The surface this binder covers on its target, a BRCT domain-containing protein, is made of a loop, the helix that follows it, and part of a second helix nearby. Acidic and basic side chains lie across it, with methionine and leucine among them. The binder is an antibody Fv.

Target sequence: MADLKGKTFCFTGKLDSMTRKEAQELVEKHGGVSKSSVVKNLTYLVSNSDKETTKIIKAKEQGTKIITEKQFLELIK

Starting design: VH: QITLKESGPTLVKPTQTLTLTCTFSGFSLDTAGVGVSWIRQPPGKALEWLASIPPYDEKVNNPSLKSRLTVTKDTSKNQVVLTMTNMDPVDTATYYCARFRIIDDIGVGFDVWGQGTLVTVSS VL: DIQMTQSPSSLSTSVGDRVTITCRASQGIDDDLAWYQQKPGKAPKLLIYAASNLYSGVASRFSGSGSGTDFTFTISSLQPEDVATYFCQQRKLLLATFGQGTKLEIK

Co-folded model of the target and the binder:
Amino acid sequence: MADLKGKTFCFTGKLDSMTRKEAQELVEKHGGVSKSSVVKNLTYLVSNSDKETTKIIKAKEQGTKIITEKQFLELIK
Amino acid sequence: QITLKESGPTLVKPTQTLTLTCTFSGFSLDTAGVGVSWIRQPPGKALEWLASIPPYDEKVNNPSLKSRLTVTKDTSKNQVVLTMTNMDPVDTATYYCARFRIIDDIGVGFDVWGQGTLVTVSS
Amino acid sequence: DIQMTQSPSSLSTSVGDRVTITCRASQGIDDDLAWYQQKPGKAPKLLIYAASNLYSGVASRFSGSGSGTDFTFTISSLQPEDVATYFCQQRKLLLATFGQGTKLEIK
């Protein structure tokens, strides 16, 4: 069973396979924590776009890893 | 114009494996925000969702049937295949394939359906 | 598993009447609910998604409301072409469940 304990996720922009709300629920189902913003020490920002949104900018400034939806799905496989 | 069509056997004996193919046009499974699902309806009864296959092969099966179900896709042929093992007379139903769509990150719906195919399981 | 219970199971009413159909979820589903229309011998047609949003091309006499566990589907003024069975459907954690349906007839 995939285990996201100790990991925090924020989603920005539309996803390809589900709504963002559904993705947040999957994070919680696997023991992770969803965040509505790019908080300090956020583990991952999930985005399918490299467009410079407020969340993308903040993640880059603080060194938060940005992953795609496909990469996120591999974590919960 | 978006269409889906179910094809496969219409009569199956108990214990046999059912294989149904959904052939669709007007969209691709590489398209963000859409996927294909299988839904069945026993005569005169409620719809029952069987499985979904969204982008990235994140397959989801109905938990009550998941050991019996396999869903695969062939994106180049615009096909999705349902395999259901150990068929029983209670599995007699009209089988639909349908497109599900993520609508503006607000919700999800089965927005285009095939005409359905009746599969009868008889001893 | 989340179960959806519709009521009534059938109803018969007159053209021009207001029709109300309800759906109850066995646990909270927020607004993750859709409504479908199915005419005899035909596949279902999507009417409402996310509890209250009218799908493209659907007549404005159809509407939906509710959140949590209790949901209502309304036809503001029944038309002859609305004779059908209506289904609700939830999709929490990517798992879909349909209600039993409500058969609507005209007196």

Binder residues carry H: for the heavy chain or L: for the light chain, and target residues have no prefix. Numbering runs sequentially along each chain and follows no antibody scheme. All structures and changes in binding here are predictions, and none has been measured.

At the start, the heavy chain covers the target from Asp16 to Arg20 and reaches Glu69, Lys70 and Leu73 on the second helix. The light chain faces Lys21, Glu22, Glu25 and Leu26 on the first. Each step ranks one mutation against the incumbent, the best design so far.

## Step 1: L:Leu93Pro

What happens when a leucine in CDR-L3 becomes proline? L:Leu93Pro is predicted to be highly deleterious. The leucine rests against Glu25, while the variant cannot be placed reliably on the target. Proline both shortens the side chain's reach and constrains the backbone, and either could matter.

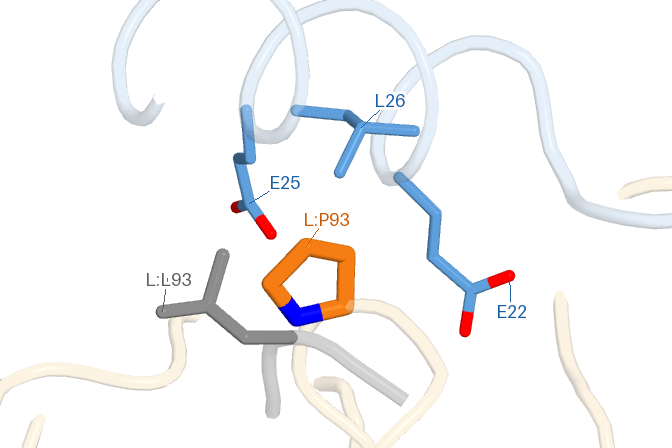
L:Leu93Pro, with the old side chain in gray, the new one in orange, and target residues Glu22, Glu25 and Leu26 in blue. Dashes in these pictures mark polar contacts in a single prediction; only those that persist from model to model count as bonds in the text.

## Step 2: L:Arg91Ser

How does serine compare with arginine in the same loop? L:Arg91Ser underperforms badly in silico. The arginine forms a salt bridge with Glu22, which a short, neutral serine cannot do. That is a likely cause, although the variant's own contacts are uncertain.

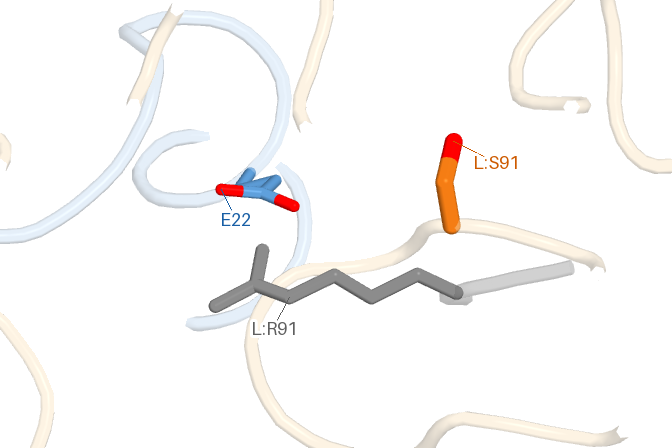
L:Arg91Ser laid onto the incumbent's pose, beside Glu22.

## Step 3: H:Asp105Asn

What if a CDR-H3 aspartate keeps its shape but becomes neutral? H:Asp105Asn is expected to hurt a great deal. The aspartate lies against Arg20, hydrogen bonds to its backbone and pairs with its charge. No dependable structure emerges for the variant, but since asparagine can still accept a hydrogen bond, the missing charge is the natural suspect.

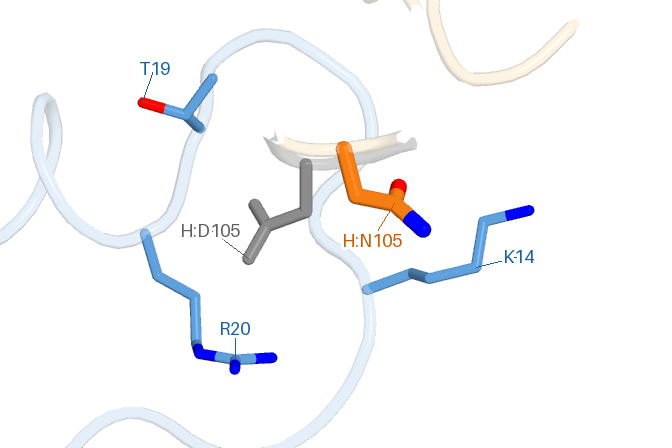
H:Asp105Asn with Lys14, Thr19 and Arg20.

## Step 4: H:Tyr56Ile

Does CDR-H2 do better with an aromatic ring or a branched aliphatic chain? H:Tyr56Ile is predicted to destabilize the complex severely. Tyrosine hydrogen bonds to Asp16 and touches Asp16, Glu69, Lys70 and Leu73, spanning loop and helix. Where isoleucine would sit is unclear, but it has neither the hydroxyl nor the reach.

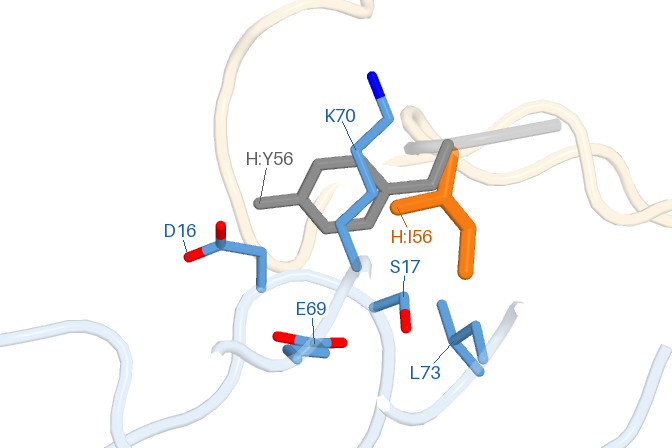
H:Tyr56Ile on the incumbent's pose, with Asp16, Ser17, Glu69, Lys70 and Leu73.

## Step 5: H:Tyr56Asn

And a polar amide at that position? H:Tyr56Asn is predicted to be very harmful, and its binding geometry is unresolved. Asparagine can form hydrogen bonds, but it is probably too small to engage Asp16 and the second helix together as tyrosine does.

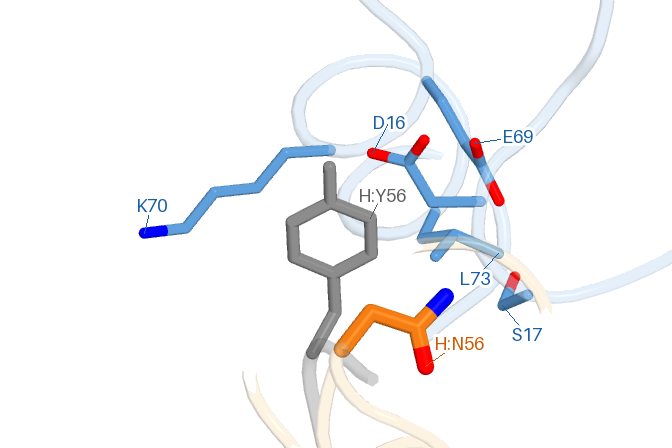
H:Tyr56Asn on the incumbent's pose, among Asp16, Ser17, Glu69, Lys70 and Leu73.

## Step 6: H:Gly107Gln

What comes of giving a CDR-H3 glycine a side chain? In silico, H:Gly107Gln underperforms by a wide margin. The glycine only grazes Thr19 and the variant has no trustworthy placement, so contacts do not explain the result. The loop may need glycine's flexibility, or there may be no room for glutamine.

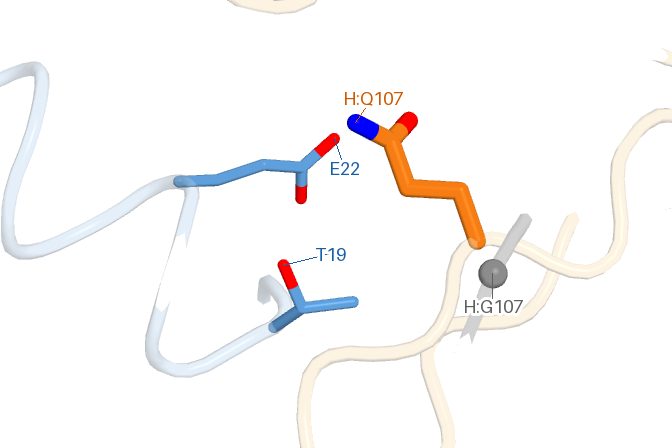
H:Gly107Gln overlaid on the incumbent's pose, near Thr19 and Glu22.

## Step 7: L:Leu93Val

How does a smaller hydrophobic residue fare in CDR-L3? L:Leu93Val is predicted to be strongly deleterious. Valine is shorter and branches nearer the backbone, so it may miss the contact leucine makes with Glu25. The modelled complex is too uncertain to confirm this.

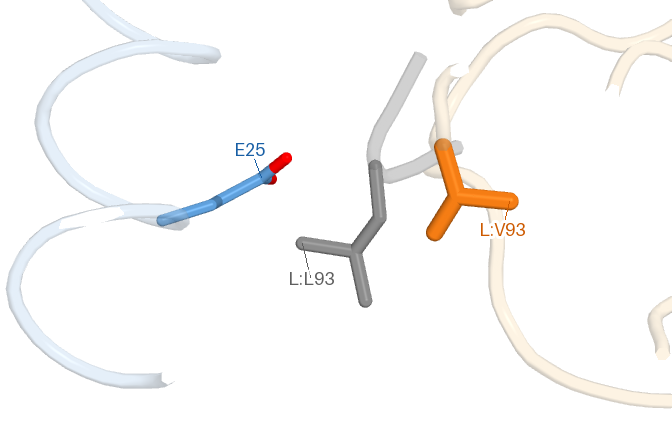
L:Leu93Val on the incumbent's pose, next to Glu25.

## Step 8: L:Leu94Asn

Suppose the neighbouring leucine turns polar: what follows? L:Leu94Asn is expected to hurt severely. Leucine nestles against Met18, Glu22 and Leu26, a largely nonpolar patch. The new contacts cannot be read with confidence, but an amide there would probably give up water without finding good partners.

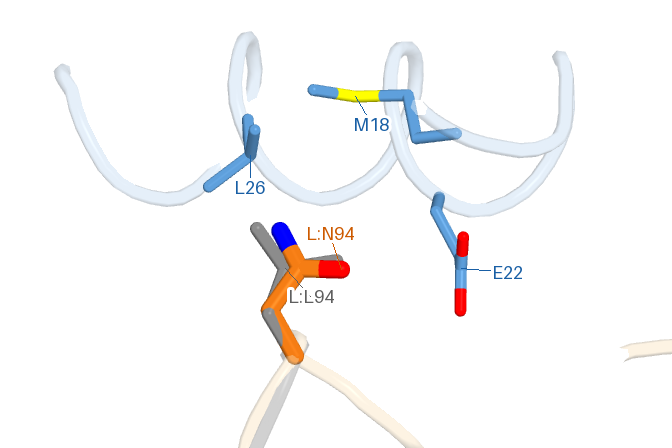
L:Leu94Asn laid onto the incumbent's pose, with Met18, Glu22 and Leu26.

## Step 9: H:Pro55Ala

What does alanine do in place of this CDR-H2 proline? H:Pro55Ala is predicted to destabilize the complex greatly, leaving no well-defined arrangement. Proline touches Ser17, and its ring may also hold the adjacent H:Tyr56 in position.

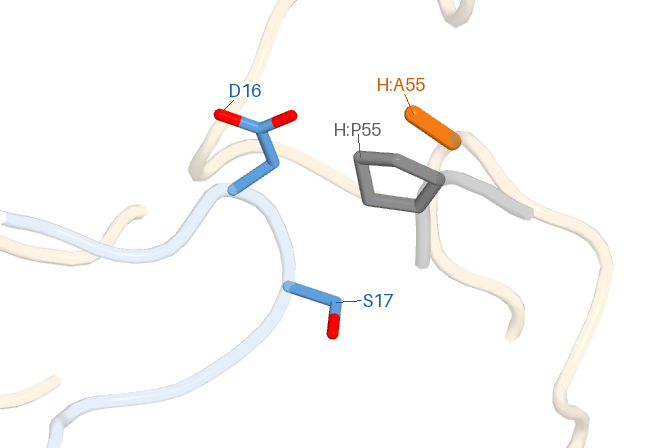
H:Pro55Ala on the incumbent's pose, beside Asp16 and Ser17.

## Step 10: L:Leu93Tyr

Is a larger side chain an advantage in CDR-L3? L:Leu93Tyr underperforms in silico, though less than proline or valine. The ring might replace some of leucine's packing against Glu25, but its placement is in doubt.

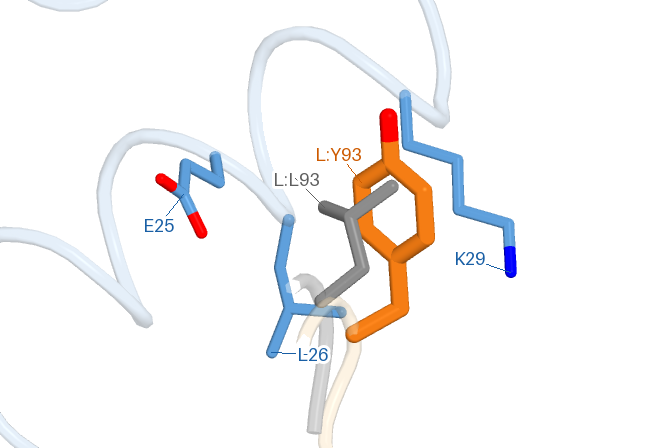
L:Leu93Tyr with Glu25, Leu26 and Lys29.

## Step 11: L:Leu93Gly

What about no side chain at all? L:Leu93Gly is predicted to be very harmful. The variant yields no reliable model, but glycine has no side chain to lay against Glu25 and may loosen the loop as well.

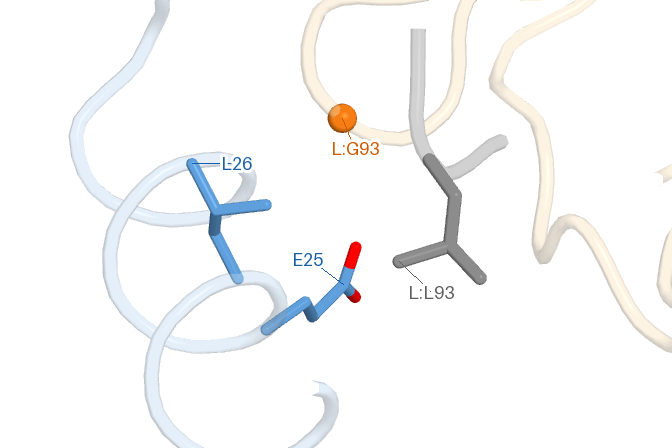
L:Leu93Gly facing Glu25 and Leu26.

## Step 12: H:Pro55Arg

Does a long, positive side chain suit CDR-H2 here? H:Pro55Arg is expected to hurt badly, and the arginine's partners remain unknown. Alanine and arginine differ widely yet fare alike, which suggests that what counts is proline's own ring, through its fit against Ser17 or its hold on the backbone.

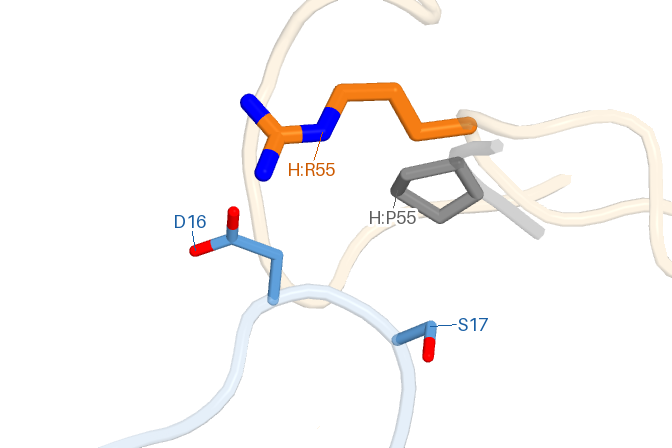
H:Pro55Arg overlaid on the incumbent's pose, with Asp16 and Ser17.

## Step 13: H:Ile102Met

What happens when one hydrophobic residue replaces another in CDR-H3? H:Ile102Met underperforms heavily in silico. Isoleucine sits against Ser17 and Met18, whereas the variant's fit cannot be established. A compact, branched shape may suit this loop better than a flexible chain.

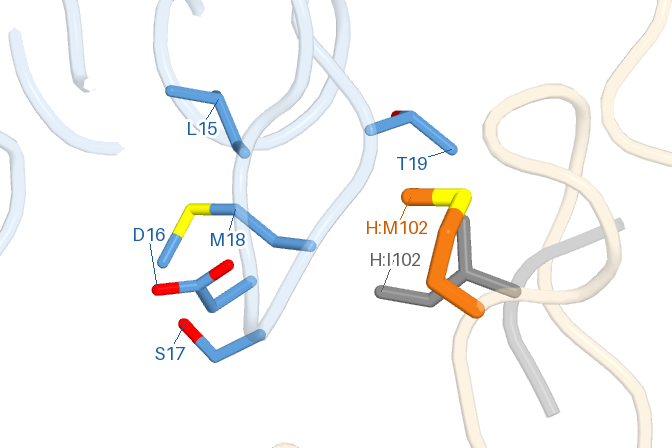
H:Ile102Met alongside the target loop from Leu15 to Thr19.

## Step 14: L:Leu93Asn

How does a polar residue of roughly leucine's shape do in CDR-L3? L:Leu93Asn is predicted to be highly deleterious. An amide could in principle hydrogen bond to Glu25, which leucine touches, but no credible structure shows it doing so. Taken together, the substitutions suggest a need for nonpolar bulk, with tyrosine a partial substitute. The starting design is still the incumbent.

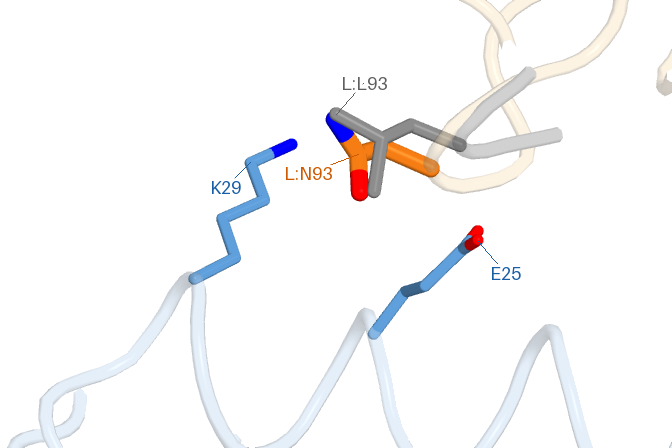
L:Leu93Asn with Glu25 and Lys29.

## Step 15: H:Glu58Leu

What if a CDR-H2 glutamate becomes hydrophobic? H:Glu58Leu is predicted to stabilize the complex greatly, and the variant becomes the incumbent. Both side chains contact Leu73, but leucine offers it a nonpolar partner where glutamate brings a charge that prefers water. That better match is a plausible cause. H:Ile102 also gains a contact with Thr19, which may contribute.

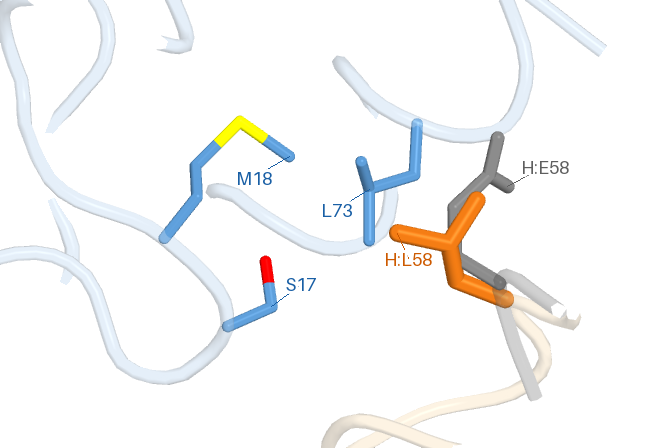
H:Glu58Leu with Ser17, Met18 and Leu73.

## Step 16: H:Pro54Ala

How does the other CDR-H2 proline respond to alanine? H:Pro54Ala outperforms the incumbent in silico and is carried forward with H:Glu58Leu. Alanine touches Ser17 as proline does, so the contacts offer no explanation. Perhaps the freer backbone lets the loop settle more comfortably.

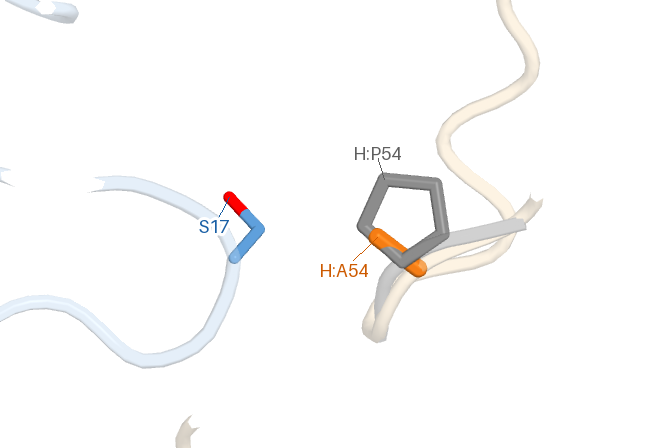
H:Pro54Ala beside Ser17.

## Step 17: H:Tyr56Arg

In this altered loop, what does arginine do in place of tyrosine? H:Tyr56Arg is predicted to be very harmful, so the incumbent stays. Arginine forms a salt bridge with Asp16 and touches Asn48, but gives up tyrosine's contacts with Glu69, Lys70 and Leu73.

Its neighbours shift too. In CDR-H1, H:Ala32 moves from Asp16 to Lys14, and the backbone hydrogen bond of H:Gly33 moves from Asp16 to Leu15. H:Ala54 loses Ser17 while H:Leu58 picks it up. The new salt bridge apparently cannot pay for the lost packing and the rearrangement.

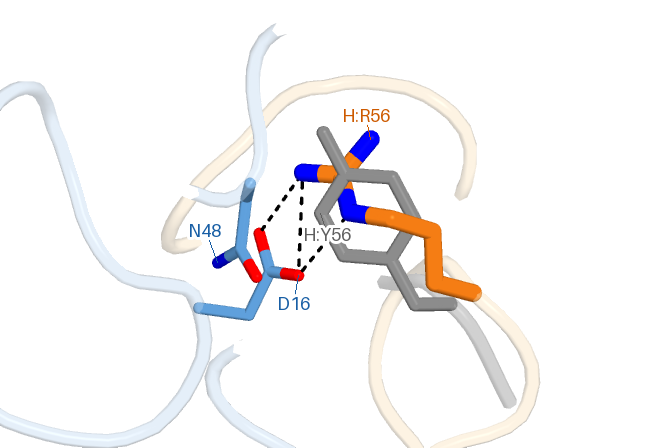
H:Tyr56Arg with Asp16 and Asn48, the old binder laid onto the new pose.

## Step 18: H:Asp105Thr

How does a hydroxyl compare with a carboxylate in CDR-H3? H:Asp105Thr is expected to hurt and is not kept. In the incumbent, aspartate touches Lys14 and holds Arg20 by a salt bridge and a hydrogen bond to its backbone. Threonine keeps only the Lys14 contact, and H:Ile102 loses touch with Ser17. As with asparagine, the absent negative charge is a likely cause.

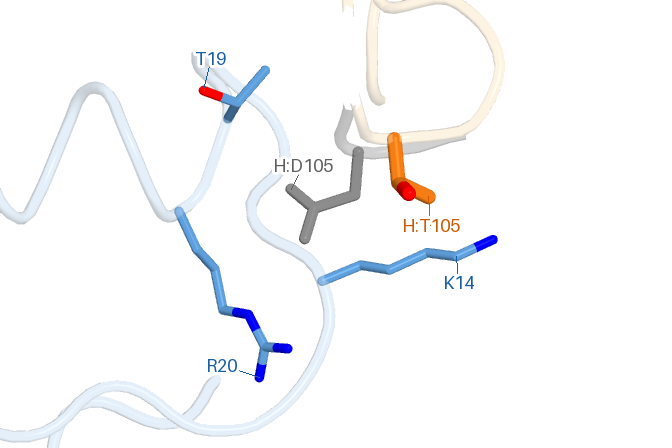
H:Asp105Thr with Lys14, Thr19 and Arg20.

## The final design and what the target wants

The best design of the series carries H:Glu58Leu and H:Pro54Ala. It far outperforms the start in silico, and its interface is modelled with confidence.

Final sequence: VH: QITLKESGPTLVKPTQTLTLTCTFSGFSLDTAGVGVSWIRQPPGKALEWLASIAPYDLKVNNPSLKSRLTVTKDTSKNQVVLTMTNMDPVDTATYYCARFRIIDDIGVGFDVWGQGTLVTVSS VL: DIQMTQSPSSLSTSVGDRVTITCRASQGIDDDLAWYQQKPGKAPKLLIYAASNLYSGVASRFSGSGSGTDFTFTISSLQPEDVATYFCQQRKLLLATFGQGTKLEIK

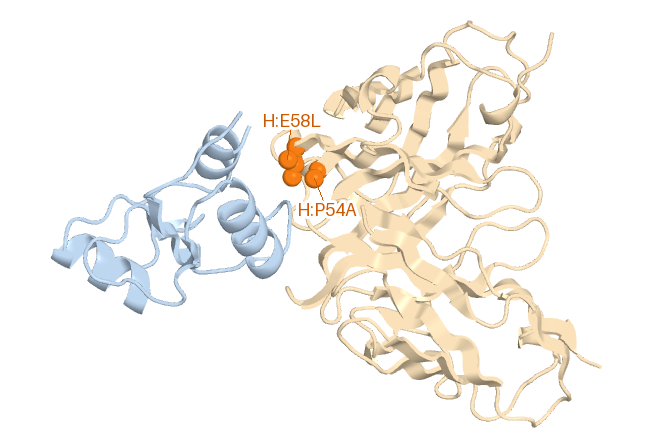
The whole final complex, with the target in pale blue, the binder in pale orange, and the side chains from H:Pro54Ala and H:Glu58Leu as orange spheres.

So what does this surface ask of a binder? In CDR-H2, the predictions favor tyrosine at H:56, joining Asp16 to the second helix, and a nonpolar leucine at H:58 against Leu73. They prefer alanine at H:54 but proline at H:55, so neighbouring prolines need to be judged separately. In CDR-H3 they favor branched isoleucine at H:102 along Ser17, Met18 and Thr19, and glycine over glutamine at H:107.

Along the first helix, the predictions favor complementary charges, with H:Asp105 meeting Arg20 and L:Arg91 meeting Glu22. They also favor leucines at L:93 and L:94, which in the final model together cover Met18, Glu22, Glu25, Leu26 and Lys29. L:Asp30 and L:Asp32 pair with Lys21, and L:Lys92 with Glu25, though no step tests them.

The changes to avoid, on these predictions, are neutralizing the partners of Arg20 and Glu22, shrinking those CDR-L3 leucines or making them polar, enlarging L:93 to tyrosine, and trading the broad contact of H:Tyr56 for a smaller side chain or a salt bridge.